Researcher: The target is a protein from Eubacteriales containing a PadR transcription regulator N-terminal domain. The site covers its N-terminal loop and two helical stretches, and the binder is a nanobody.

Target sequence: MANKNSFKKGTIELLLLSLLNTEDCYGYQMTQKIKQQSEGLITVTEGALYPILYRLVEQGYVTDYQKPAGKRLMRKYYHLEEDGITYFHSLLDDYHKVQSGVHKILSINLKEPEISQENE

Starting binder: QVQLVESGGGLVQPGGSLRLSCAASGRTDSDSEIEFMAWFRQAPGQGLEAVATIMLASGTTYYADSVKGRFTISRDNSKNTLYLQMNSLRAEDTAVYYCAAMDKDFDGFDYWGQGTLVTVSS

A model of the two together, with the target as the first chain:
Amino acid sequence: MANKNSFKKGTIELLLLSLLNTEDCYGYQMTQKIKQQSEGLITVTEGALYPILYRLVEQGYVTDYQKPAGKRLMRKYYHLEEDGITYFHSLLDDYHKVQSGVHKILSINLKEPEISQENE
Amino acid sequence: QVQLVESGGGLVQPGGSLRLSCAASGRTDSDSEIEFMAWFRQAPGQGLEAVATIMLASGTTYYADSVKGRFTISRDNSKNTLYLQMNSLRAEDTAVYYCAAMDKDFDGFDYWGQGTLVTVSS
């Protein structure tokens, strides 16, 4: 199961929303932040990122707008809306619940056998 | 499982045209639907670049700046086929072109074709 840039819905959404919860961003910037902050463990191409952003905008969680890029360039920025903050926290809570459950199961089933005084 | 098979690649001179096709077959076990389809390309020694994307329900499209006005993505729902019409081809369009699909239950393109080579050369 190598990482093939294939994630269950909500996984990349959570990461994008977390970035936008800090500041408005443009698409390429978000791809770079995900790569940098995950130390290369998670990469999302712009081609995969824009459909996900489109979903978030269509649902009203995120809006887009044009902003000058300091020269004669215009960039499309994304902004997290109030409904999007609620959605972000729901995704974050779901993630923590799943992570906690996985940890509990793995902690039980991946313990090394050991000779211990803690029989019971 | 969704399977994607590209065709239509070949050798063409600068300024020429080609039309790529991607035949999609199969379905997911969960009755999940494909939400987006796209064309990507990879030139020798380069990373993967998204060329064009289409949202299947609305027909909304996205194009990379490098191909806007020259390439058109489209779909024939009756044949379950995705197309890329490439006009005014340039040498820098030389690449292996891949068809890809994103399931509505995923964040990312899960299904990929094996690619078709497009060479633009005098």

Modeller: All the structures and binding effects here are computed, and none is measured. Numbering is sequential along each chain, not an antibody scheme. Each candidate is compared with the parent sequence, the best design so far, and only improvements carry forward.

Researcher: Binder Phe109, in CDR3, rests against target Ala48 and Pro51. How does leucine in place of Phe109 affect recognition?

Modeller: Predicted recognition suffers badly, and no reliable binding pose emerges. Leucine is hydrophobic but probably cannot match the ring's fit against these small residues.

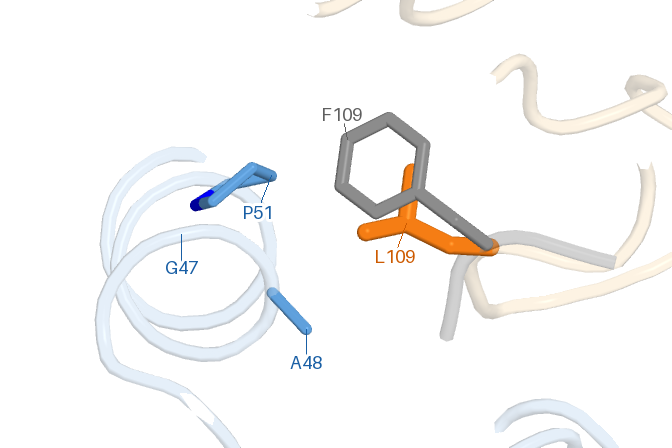
Leucine (orange) in place of Phe109 (gray), with target Gly47, Ala48 and Pro51 (blue). Here and below, any dashes link polar atoms that lie close in one sampled model; some don't hold up in repeat predictions, and the text doesn't count them.

Researcher: Binder Met102, also in CDR3, touches target Pro51. With glycine in place of Met102, is binding tighter or looser?

Modeller: Far looser, by prediction, with the pose uncertain. Removing the side chain likely leaves a gap over the proline.

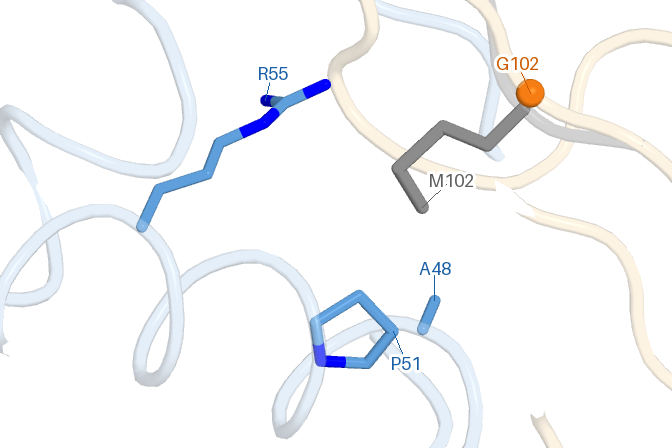
Glycine in place of Met102, with target Ala48, Pro51 and Arg55.

Researcher: Binder Phe36 in CDR1 meets target Pro51 and Tyr54, while Tyr62 in CDR2 meets target Tyr50. Does methionine in place of Phe36, with leucine in place of Tyr62, strengthen or weaken the complex?

Modeller: It greatly weakens the modelled complex, leaving no dependable pose. Lost aromatic packing is plausible, but neither replacement can be blamed individually.

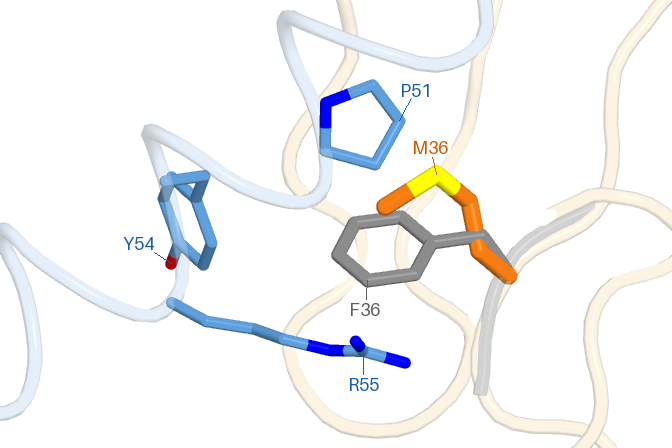
Methionine in place of Phe36, with target Pro51, Tyr54 and Arg55.

Researcher: How does aspartate in place of Phe109, the binder's ring against target Ala48 and Pro51, look for binding?

Modeller: Poor; predicted binding deteriorates sharply. The contacts are unclear, but burying a charge against this nonpolar patch is probably costly.

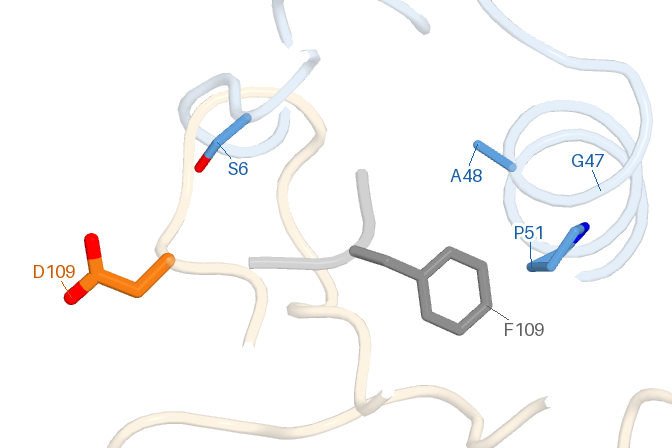
Aspartate in place of Phe109, with target Ser6, Gly47, Ala48 and Pro51.

Researcher: Binder Asp107 in CDR3 hydrogen-bonds to the target backbone at Phe7 and from Gly10 through Glu13. It contacts target Phe7, Lys9, Ile12 and Ile52 and forms a salt bridge with Arg55, though Glu13's like charge is close. Describe binding with serine in place of Asp107.

Modeller: It is expected to be far weaker, with no trustworthy pose. Aspartate probably caps the start of the target helix, where exposed backbone NH groups favor a negative charge that serine lacks.

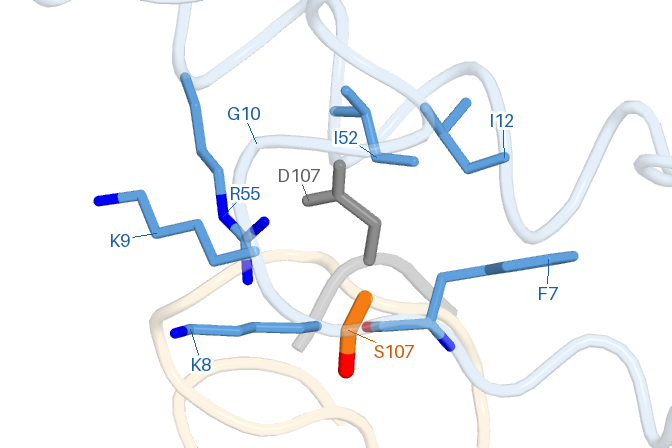
Serine in place of Asp107, with target Phe7 through Gly10, Ile12, Ile52 and Arg55.

Researcher: What happens to recognition with arginine in place of Phe36, which lies against target Pro51 and Tyr54?

Modeller: Recognition suffers greatly in the prediction, and the binder's placement is uncertain. A flexible, charged side chain seems a poor substitute for a ring packed against two other rings.

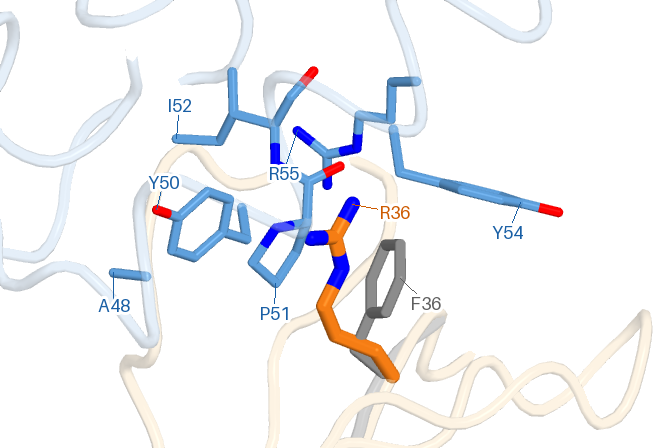
Arginine in place of Phe36, with target Tyr50, Pro51, Tyr54 and Arg55.

Researcher: With threonine in place of Met102, which covers target Pro51, does the candidate bind more tightly or more loosely?

Modeller: Much more loosely, as computed, and without a clear pose. Short, branched threonine may not reach where methionine does.

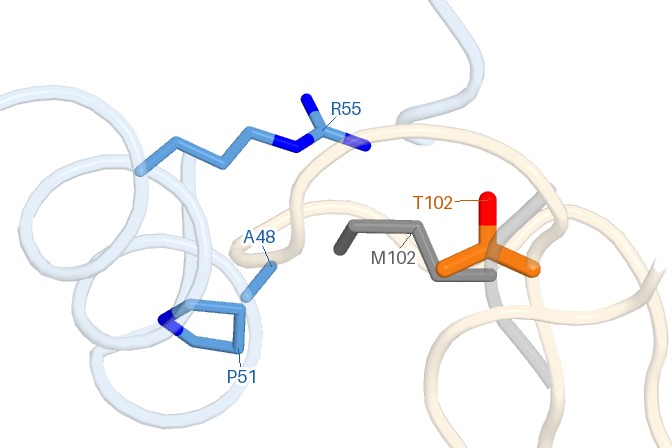
Threonine in place of Met102, with target Ala48, Pro51 and Arg55.

Researcher: Binder Asp103 in CDR3 hydrogen-bonds through its backbone to target Arg55. Does glycine in place of Asp103 strengthen or weaken the complex?

Modeller: It weakens the predicted complex severely, with no settled pose. Glycine could still make that bond, so the contact doesn't explain this; the loop may become too flexible.

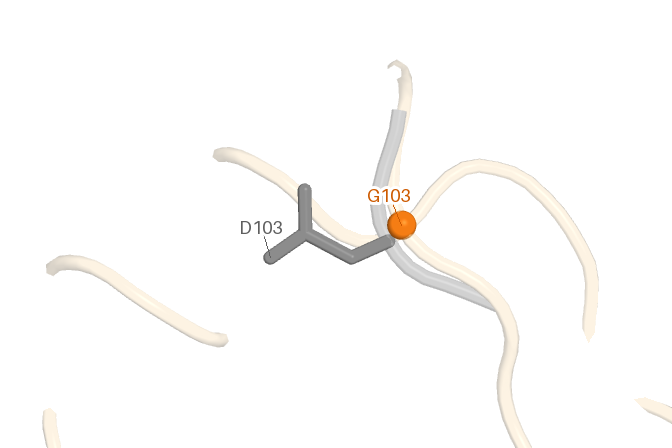
Glycine in place of the binder's Asp103, with no target residue close enough to draw.

Researcher: Binder Glu35 in CDR1 lies against target Arg55 and forms a salt bridge with it. How does glutamine in place of Glu35 look?

Modeller: Poor; computed binding falls steeply and the pose is doubtful. Glutamine keeps roughly the same shape, which suggests that the negative charge matters.

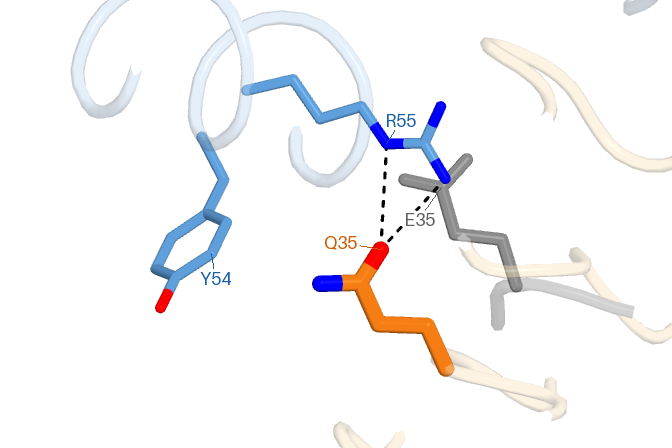
Glutamine in place of Glu35, with target Tyr54 and Arg55.

Researcher: Binder Ser32 in CDR1 makes no lasting target contact. Describe binding with glycine in place of Ser32.

Modeller: It is predicted to be tighter, so this becomes the parent sequence. Gly32 makes no lasting contact either. Binder Asp110 gains a hydrogen bond to target Ser6's backbone, while binder Thr60 loses its hydrogen bond and packing with target Tyr54, and binder Phe106 leaves target Phe7. These shifts don't clearly explain the gain; glycine may let CDR1 adopt a more favorable shape.

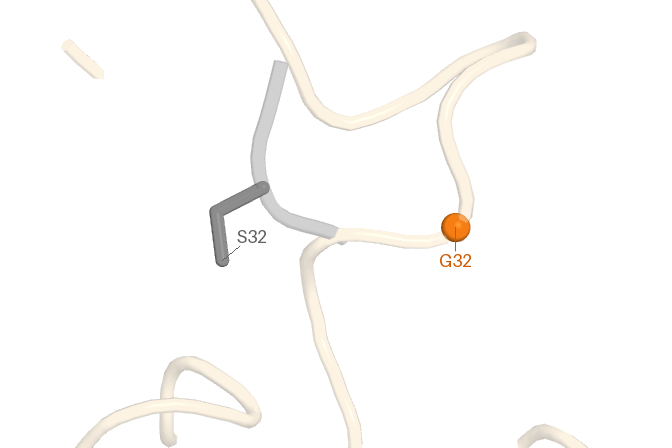
Glycine in place of the binder's Ser32, with no target residue close enough to draw.

Researcher: Binder Asp105 in CDR3 shares a backbone hydrogen bond with target Lys9, and binder Phe109 sits on target Pro51. How is recognition with tryptophan in place of both Asp105 and Phe109?

Modeller: Predicted recognition suffers heavily, with no reliable pose. Either bulky ring could crowd the interface, and their effects cannot be separated.

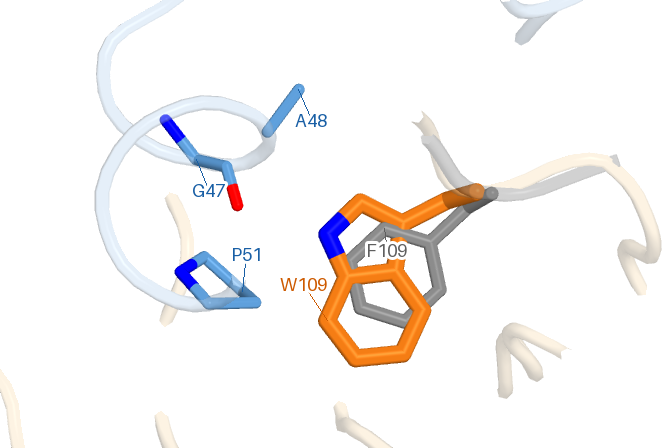
Tryptophan in place of Phe109, with target Gly47, Ala48 and Pro51.

Researcher: Is binding tighter or looser with proline in place of Asp105, the backbone partner of target Lys9?

Modeller: Far looser, by prediction, and the contacts are unresolved. Proline restricts the backbone and lacks an amide hydrogen, either of which could disturb that pairing.

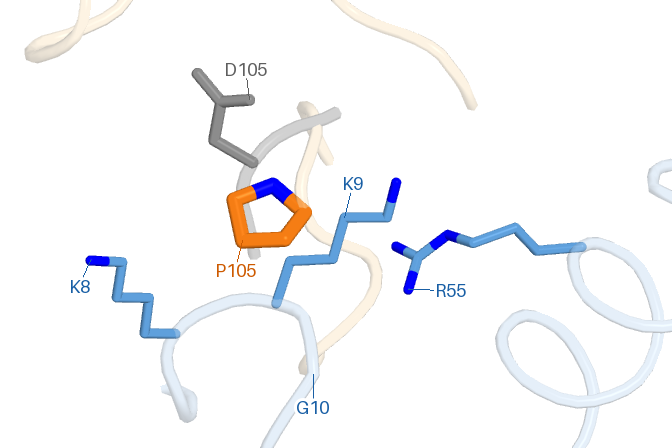
Proline in place of Asp105, with target Lys8, Lys9, Gly10 and Arg55.

Researcher: Does isoleucine in place of Met102, against target Pro51, strengthen or weaken the complex?

Modeller: It greatly weakens the modelled complex, leaving the pose in doubt. Hydrophobicity alone seems insufficient; methionine's long, unbranched shape probably matters too.

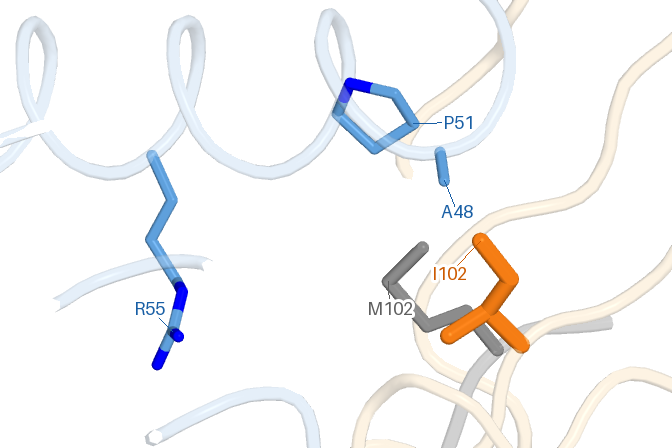
Isoleucine in place of Met102, with target Ala48, Pro51 and Arg55.

Researcher: Binder Asp29 in CDR1 has no persistent target contact, while Asp110 in CDR3 touches target Ser6 and hydrogen-bonds to its side chain and backbone. How does phenylalanine in place of Asp29, with asparagine in place of Asp110, look?

Modeller: Promising: predicted binding improves, and both replacements join the parent sequence. Phe29 has no persistent contact and Asn110 only grazes target Ser6, so the contacts don't account for the gain. Neither replacement can take the credit alone.

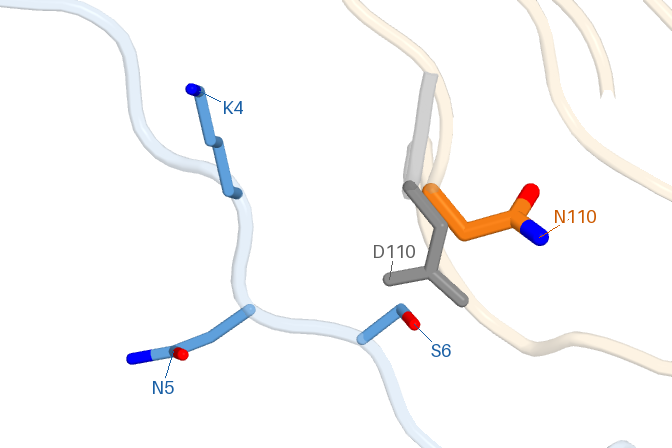
Asparagine in place of Asp110, with target Lys4, Asn5 and Ser6.

Researcher: Binder Tyr62 now meets target Tyr54, and binder Asp107 keeps its network while also touching target Lys8. How is recognition with phenylalanine in place of Tyr62 and glutamate in place of Asp107?

Modeller: Computed recognition suffers badly, with no dependable pose. Glutamate's extra carbon may push its charge out of the capping position, though the lost tyrosine hydroxyl could also contribute.

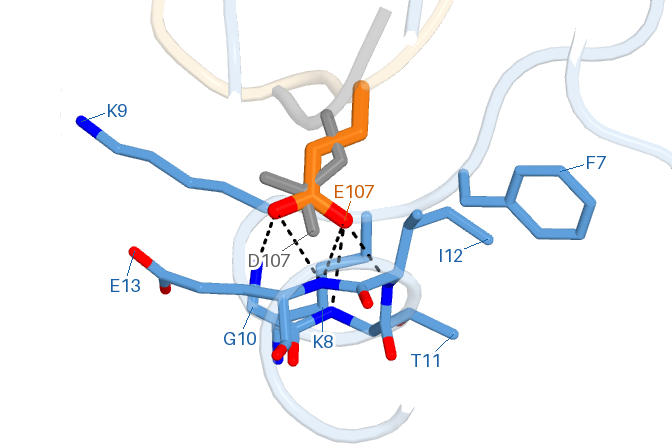
Glutamate in place of Asp107, with target Phe7 through Glu13.

Researcher: Is binding tighter or looser with glutamine in place of Met102, which still rests on target Pro51?

Modeller: Much looser in the prediction, without a clear pose. Glutamine has similar reach, but its polar amide probably suits the proline ring less well than methionine's nonpolar tip.

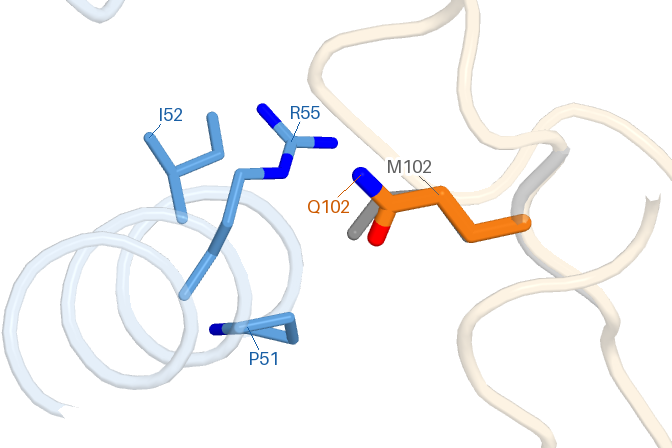
Glutamine in place of Met102, with target Pro51, Ile52 and Arg55.

Researcher: Binder Gly108 in CDR3 brushes target Ser6, Ala48 and Ile52, and binder Phe109 covers target Pro51. Does leucine in place of Gly108, with aspartate in place of Phe109, strengthen or weaken the complex?

Modeller: It weakens the predicted complex severely, and placement is uncertain. That aspartate was already very damaging in the starting binder, so this says little about leucine.

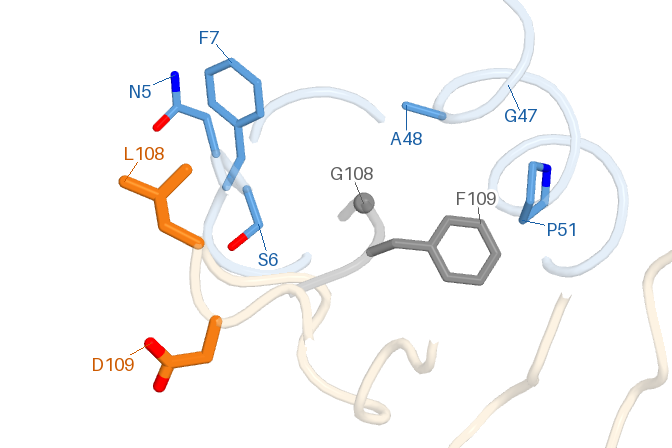
Leucine in place of Gly108 and aspartate in place of Phe109, with target Ser6, Phe7, Ala48 and Pro51.

Researcher: How does glutamine in place of Met102 look alongside glutamate in place of Gly108? The methionine meets target Pro51, and the glycine skims target Ser6, Ala48 and Ile52.

Modeller: Poor; expected binding deteriorates sharply, with no trustworthy pose. Glutamate may be cramped there, but the glutamine alone suffices for a large loss.

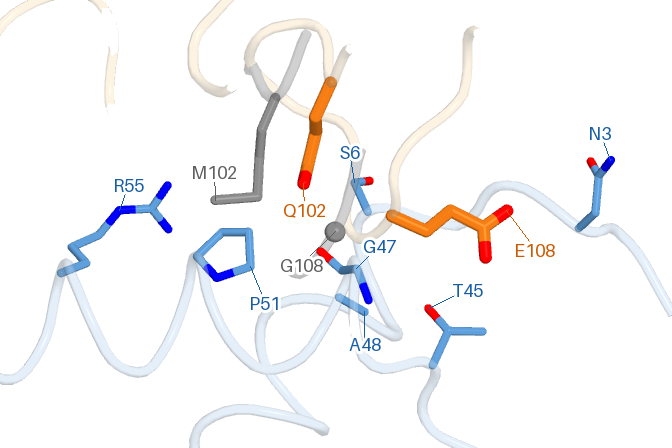
Glutamine in place of Met102 and glutamate in place of Gly108, with target Ser6, Ala48, Pro51 and Arg55.

Researcher: Which candidate is best overall?

Modeller: The one with phenylalanine in place of Asp29, glycine in place of Ser32 and asparagine in place of Asp110. Its predicted binding is far better than the starting binder's, and its interface is modelled with confidence.

Final binder: QVQLVESGGGLVQPGGSLRLSCAASGRTFSDGEIEFMAWFRQAPGQGLEAVATIMLASGTTYYADSVKGRFTISRDNSKNTLYLQMNSLRAEDTAVYYCAAMDKDFDGFNYWGQGTLVTVSS

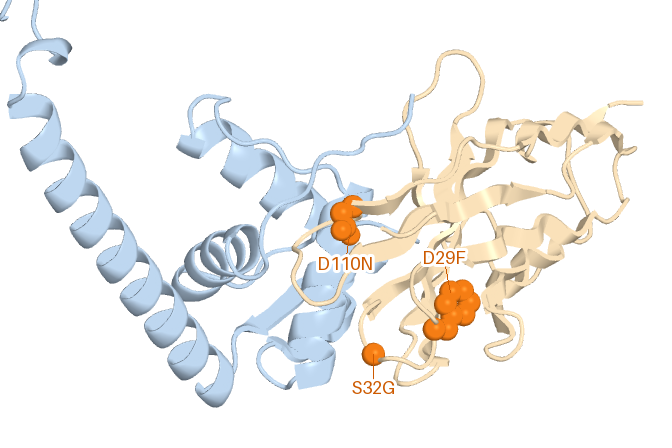
The final complex, with the target pale blue, the binder pale orange and the side chains that differ from the start as orange spheres.

Researcher: What does this target want from a binder?

Modeller: The predictions favor acidic side chains at two binder positions: Asp107 at the start of the target helix, and Glu35, which joins it in pairing with target Arg55. Around target Pro51 they favor closely fitted nonpolar groups, namely the binder's Phe36 and Phe109 rings and its long, unbranched Met102.

The backbones of binder Asp105 and Phe106 hold target Lys9 and Arg55, respectively. Further packing, not tested in isolation, comes from binder Phe40 on target Gly47, binder Met55 and Tyr62 on target Tyr54, and binder Trp112 on the target's N-terminus.

The predictions argue against shortening the binder's nonpolar side chains around target Pro51 or making them polar, against neutralizing Glu35 or Asp107, and against glycine at binder position 103 or proline at 105. The favored replacements lie outside that core, in noncontacting parts of CDR1 and, as one of a pair, at binder position 110.